The target was 2-amino-4-hydroxy-6-hydroxymethyldihydropteridine pyrophosphokinase from Verrucomicrobiota, with this sequence: MRAGIALGSNLGDRLANLRRARALVLAMPGVSAPVIDSRVYETEPVQSGPDAGAYLNTVIEVEYEGQPITLLDGLQHIEAELGRPSKRPRNAPRTIDLDILYAGNLVLSNEEVVIPHPRLHQRRFVLTPLADIRPDLILPGQQLPVSTLLSALIDPSGVELYSENWI

The starting design was a minibinder of 80 residues: QKKSRAELRQELRRMLRRALGDDASDEEIDKIVDKALDLASKRRFSSYREFFDAFMAENPDYDDEDIAIFFYFVFRLLNR

This is the structural model for those sequences.
Amino acid sequence: MRAGIALGSNLGDRLANLRRARALVLAMPGVSAPVIDSRVYETEPVQSGPDAGAYLNTVIEVEYEGQPITLLDGLQHIEAELGRPSKRPRNAPRTIDLDILYAGNLVLSNEEVVIPHPRLHQRRFVLTPLADIRPDLILPGQQLPVSTLLSALIDPSGVELYSENWI
Amino acid sequence: QKKSRAELRQELRRMLRRALGDDASDEEIDKIVDKALDLASKRRFSSYREFFDAFMAENPDYDDEDIAIFFYFVFRLLNR
């Protein structure tokens, strides 16, 4: 099945963090080519704390063979390991956000698991990069294509192209 | 689904190369893969954490997030 994965980083070397997370996703059992990458976008920060920074956001689409819950568990494990406070103070933080946008036509929603994430279709930082690769896609639980959802979006967040090539 | 050790080794090498990219030599890749396989052949592990902690007890200098994630992937492959 085709699986769409959103990647976000707002700390440290954000572009390097996106590249590393992509490499680890591609190393995951059941994940294979073809891989389709969006461009990278910068989203305005929603908070102004001393560690707050603008997000870099991108979307990748991969081939996945396996259970969608197993994909989610793998992505959560990558997030947990890269976001773990380092006992090695010489290593920079590598915090990453990884979310499933779609996994075939699957919709799972219970108290423990929500696939796809229930609010990502309402976010400009998701729909903008997703429209790069799948403008005509109708996401699970939606009735309109990604491009139409993006044009009708009421999310006030600023989203700007950061990089056309990041691989 | 009983892969030979040689077939599994090649799959793990490919996986770790994808995780580490060009920053690791083939010698380093082989060393880590062979340590993972040797550890798995000596003992059964009931969880990823037990498996990785056993590796770290013998290899304390490999406290690296990418290697930890690799060991998680290995554990899942071996317990399919």

The site lay mainly on two helical stretches of the target. One carried R20, A23, L24, L26 and A27 and ran into a loop holding M28 and P29. The other carried T70, D73, G74, H77, I78, E81 and L82, with R84 in the loop beyond. Together they offered a largely nonpolar surface bordered by charged side chains.

The starting binder laid its helix 4 across this surface, with I69, Y72, F73 and L77 packed against the target and the acidic E65 and D66 paired with target arginines. Binder helix 1 met the region around target A27 and P29, while helix 3 reached target H77 and E81. All structures and binding effects described here came from computation, and none was measured.

## Trial 1: A68G

The swap A68G, in binder helix 4, was predicted to diminish binding. The alanine had only grazed target E81, yet with glycine the binder could not be placed on the target with confidence. So faint a contact hardly explained the loss. Alanine favors a helix and glycine loosens one, so the swap may have unsettled the helix that presented much of the binding surface. A68 was kept.

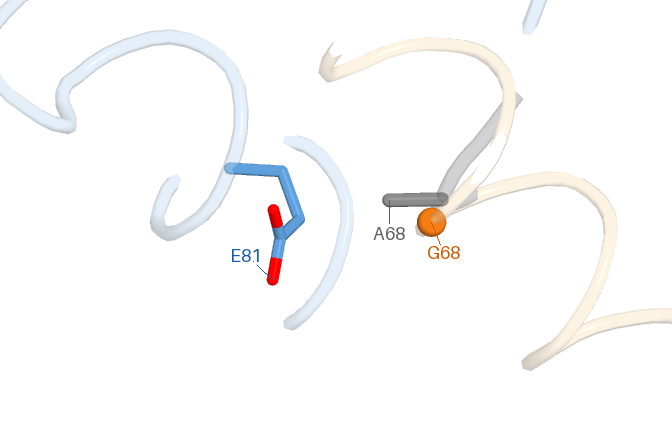
A68G is shown beside target E81, with the old side chain in gray, the new one in orange and target residues in blue. These views use one predicted model apiece and draw its polar contacts as dashes; the text goes by what most predictions agree on, which may be fewer bonds.

## Trial 2: D66V

A boost in binding was predicted for D66V, also in helix 4. The aspartate had formed salt bridges with target R20 and R94, and valine gave these up to pack against R20. Nearby, binder E65 took up a salt bridge with R20 and packed against target L82, and binder F73 reached target L24. The backbone hydrogen bond from binder A19 to R20 disappeared.

An arginine offers a hydrocarbon stem as well as a charged tip, and an exposed salt bridge often yields little once the cost of shedding water is paid. Nonpolar contact, along with the neighbors' adjustments, may therefore have been the better trade. The variant became the best design so far.

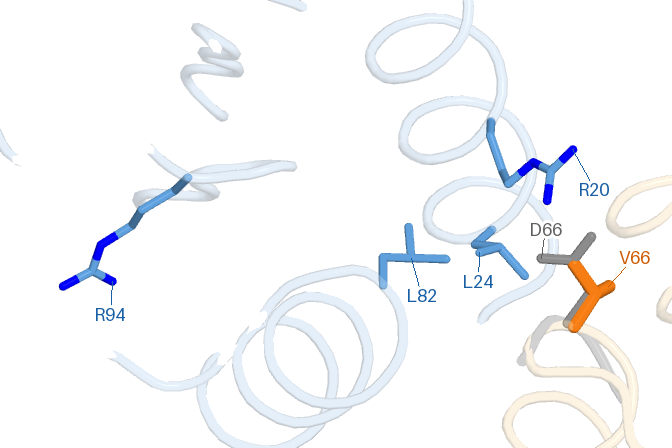
D66V is shown with target R20, L24, L82 and R94.

## Trial 3: F73V

With F73V, predicted binding diminished sharply. From binder helix 4, the phenylalanine ring had spanned target L24, A27, M28, P29 and I78, touching both stretches of the site. The valine variant had no reliable docked arrangement. Valine is also nonpolar, but it is shorter and branches next to the backbone, and it may have been the wrong shape here. The phenylalanine stayed.

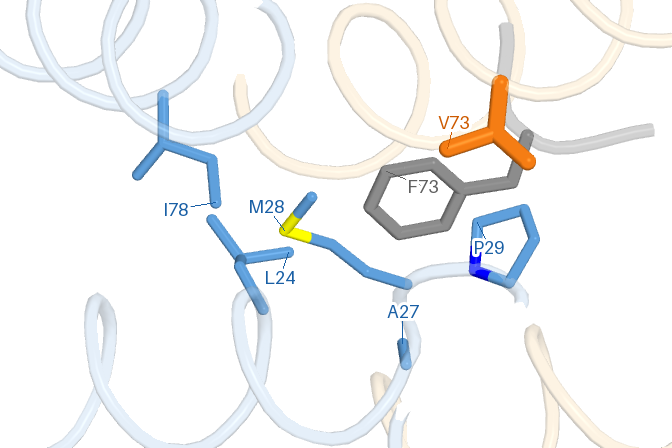
F73V is shown with target L24, A27, M28, P29 and I78.

## Trial 4: R18N

R18N, in binder helix 1, was predicted to diminish binding greatly. The arginine had packed against target A27, whereas asparagine only brushed A23, L26 and A27. Binder A19 regained its hydrogen bond to target R20, but helix 4 lost the E65 salt bridge to R20 and the packing of I69 on target L82 and F73 on target L24. A short polar amide was probably a poor partner for this nonpolar patch, and the distant losses suggested that the whole binder had shifted. The swap was dropped.

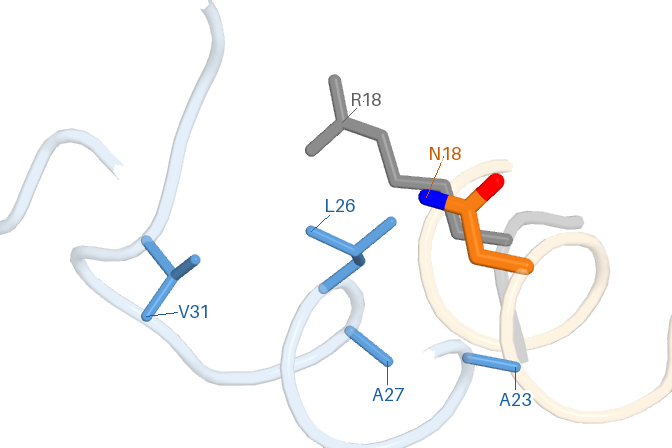
R18N is shown with target A23, L26, A27 and V31.

## Trial 5: F73I

Isoleucine in place of binder F73 was predicted to diminish binding by a wide margin. The ring's contacts with target L24, A27, M28, P29 and I78 gave way to a complex too uncertain to describe. Isoleucine is larger than valine but shares its branching, and the extra carbon brought no rescue. Nonpolar character alone evidently could not stand in for the flat ring, and F73 was retained.

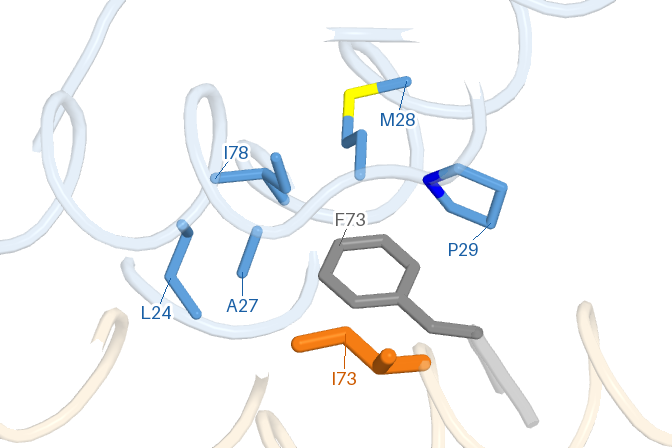
F73I is shown with target L24, A27, M28, P29 and I78.

## Trial 6: R18K

For R18K, the prediction was greatly diminished binding. Arginine had rested against target A27, but the lysine variant found no dependable position on the target. Since both residues are long and positive, charge was not enough to preserve the fit. Lysine's compact ammonium group may sit less easily by a nonpolar surface than arginine's flat guanidinium, although the contacts did not account for so large an effect. Lysine was not adopted.

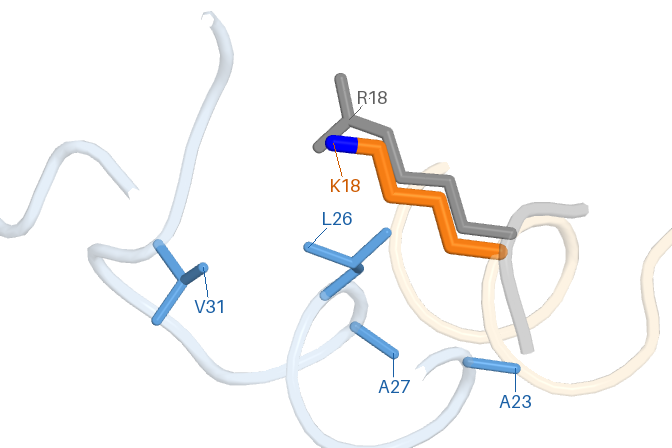
R18K is shown with target A23, L26, A27 and V31.

## Trial 7: Y48I

The swap Y48I, in binder helix 3, was predicted to diminish binding severely. Tyrosine had packed against target H77, and with isoleucine the docking became uncertain. An aromatic ring can lie against a histidine, and the tyrosine hydroxyl had also formed a hydrogen bond to target E81 in the starting design. Isoleucine offered neither ring nor hydroxyl, and either loss could have mattered. Y48 remained.

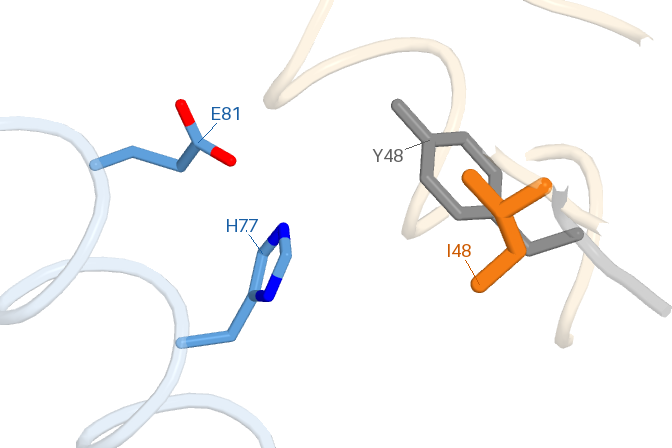
Y48I is shown with target H77 and E81.

## Trial 8: F73G

Predicted binding diminished steeply with F73G. The swap removed the binder side chain that had covered target L24, A27, M28, P29 and I78, and no trustworthy complex emerged. Glycine could have both left a gap and made helix 4 more flexible, and the trial could not separate these effects. The best design so far kept F73.

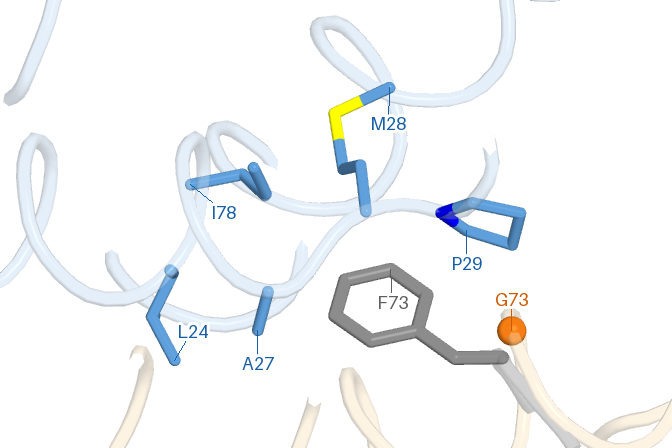
F73G is shown with target L24, A27, M28, P29 and I78.

## Trial 9: R18V

R18V was predicted to boost binding. Where the binder's arginine had packed against target A27, valine packed against both L26 and A27. Taken with the asparagine and lysine variants, this suggested that the patch preferred a compact hydrocarbon. Arginine had perhaps served mainly through its nonpolar surface, which valine could supply without bringing a charge. This variant, carrying D66V and R18V, became the best design so far.

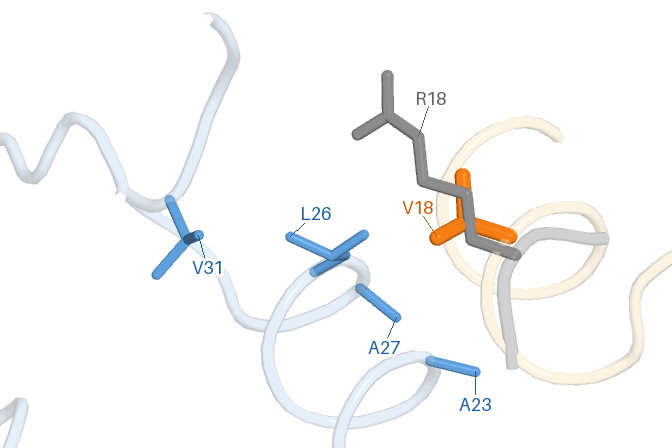
R18V is shown with target A23, L26, A27 and V31.

## Trial 10: A19R

At the next position in helix 1, A19R was predicted to diminish binding heavily. The binder's alanine had lightly touched target A23, L24 and A27, and the arginine variant could not be docked convincingly. Light contact by a small residue can mean that little room is left. Arginine probably crowded this spot, and it would also have brought a positive charge near target R20. The alanine was kept.

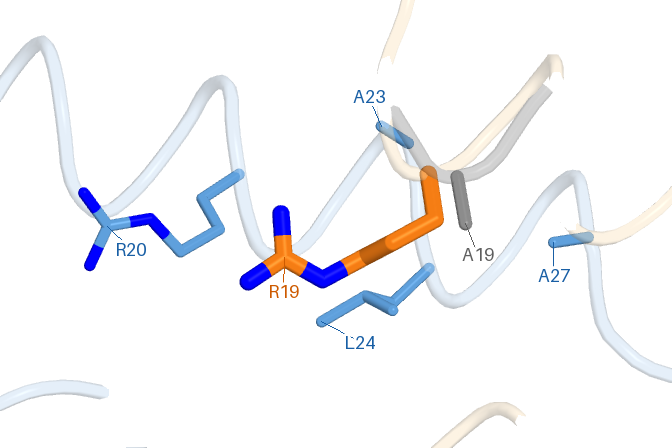
A19R, laid onto the earlier design's pose, is shown with target R20, A23, L24 and A27.

## Trial 11: E65P

Proline in place of binder E65, in helix 4, was predicted to boost binding. By this stage the glutamate no longer held a steady salt bridge to target R20 and simply packed against L82. Proline packed against both target E81 and L82. Its ring offered a compact nonpolar surface, and the swap removed a negative charge near E81. Proline disrupts the middle of a helix but is often welcome near the start, where this one sat. Any of these features may have helped, and E65P joined the two valines in the best design so far.

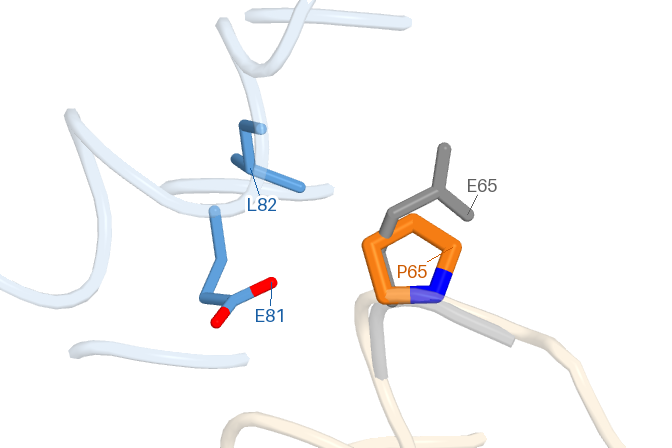
E65P is shown with target E81 and L82.

## Trial 12: M56L

M56L, in binder helix 3, left predicted binding essentially unchanged. Neither methionine nor leucine made a lasting contact with the target. Both are nonpolar, similar in size and comfortable in a helix, so the exchange probably disturbed little. It was not carried forward.

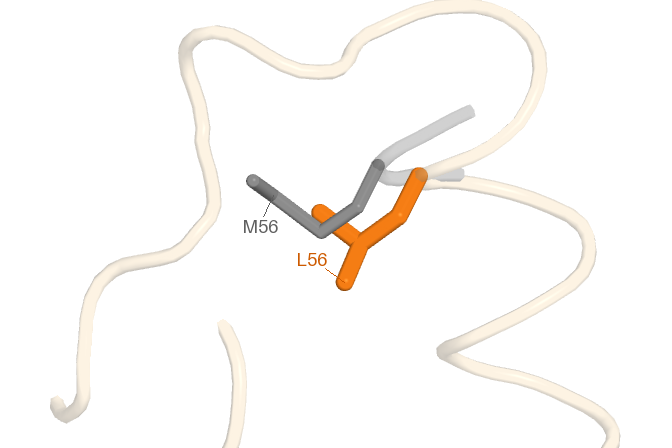
M56L is shown with no target residue close enough to be drawn.

## Trial 13: V66L

The swap V66L was predicted to diminish binding. Leucine packed against target R20 as valine had, and binder R76 regained a hydrogen bond to the backbone of target T70. These contacts did not explain the decline. Since valine had outdone both aspartate and leucine, the position may have needed a side chain that was small as well as nonpolar. V66 stayed.

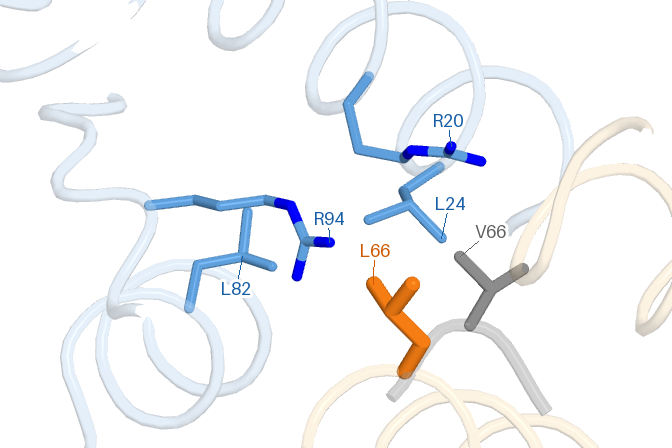
V66L is shown with target R20, L24, L82 and R94.

## Trial 14: F73N

With F73N, predicted binding held about level. Phenylalanine had packed against target A27, M28, P29 and I78, while asparagine kept only P29, and binder I69 lost its contact with target L82.

This thinner interface did not explain why asparagine was tolerated when valine, isoleucine and glycine had fared so poorly. Those swaps had been made before R18V and E65P, which may have left the binder less dependent on the ring. Alternatively, asparagine may have avoided the drawbacks of branching at the backbone and of having no side chain. With no gain on offer, F73 was retained.

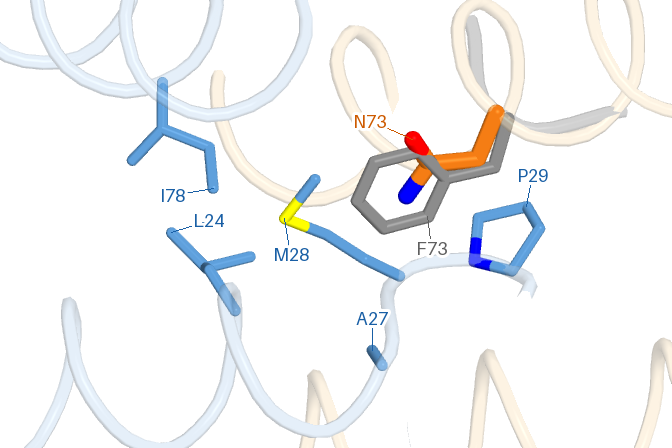
F73N is shown with target L24, A27, M28, P29 and I78.

## Trial 15: I69T

Little change in binding was predicted for I69T, in binder helix 4. Isoleucine had packed against target L24, I78, E81 and L82. Threonine kept L24 and picked up H77, while binder F73 regained contact with L24. Threonine retains isoleucine's branched base and a methyl group, and the rearranged packing may have offset its smaller size. The swap was not kept.

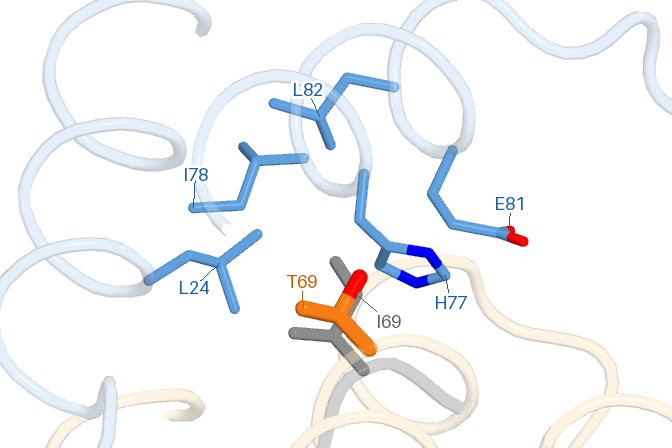
I69T is shown with target L24, H77, I78, E81 and L82.

## The final design

The best design overall carried R18V, E65P and D66V: QKKSRAELRQELRRMLRVALGDDASDEEIDKIVDKALDLASKRRFSSYREFFDAFMAENPDYDDPVIAIFFYFVFRLLNR

It was predicted to bind far better than the starting design, and its interface was modelled with confidence. Each retained swap had replaced a charged binder residue with a compact nonpolar one.

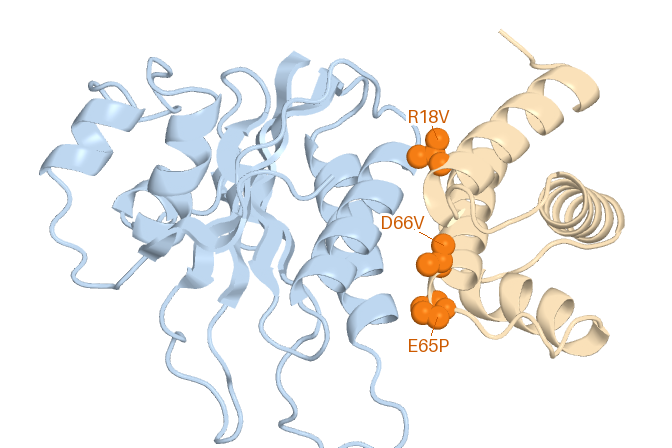
The final complex is shown with the target in pale blue, the binder in pale orange and the side chains that differ from the start as orange spheres.

## What the target wanted

The predictions favored compact nonpolar side chains around the edge of the site: valine at binder position 18 against target L26 and A27, proline at 65 against E81 and L82, and valine at 66 against R20. At position 48 they favored tyrosine, which in the final design packed against target H77 and formed hydrogen bonds to H77 and E81.

In the center, binder I69 and F73 covered the nonpolar surface from target L24 and P29 to I78 and L82. Threonine at 69 and asparagine at 73 were each tolerated in the improved design, though neither helped. Binder M15 and L77 on target P29, Y72 on H77, and R49 paired with E81 completed the interface. These were never varied, and R49 also lay near the like charge of target R84.

The predictions argued against glycine at binder positions 68 and 73, valine or isoleucine at 73, isoleucine at 48, and asparagine or lysine at 18. They also disfavored added bulk where a small side chain already fitted, as with arginine at 19 and leucine at 66.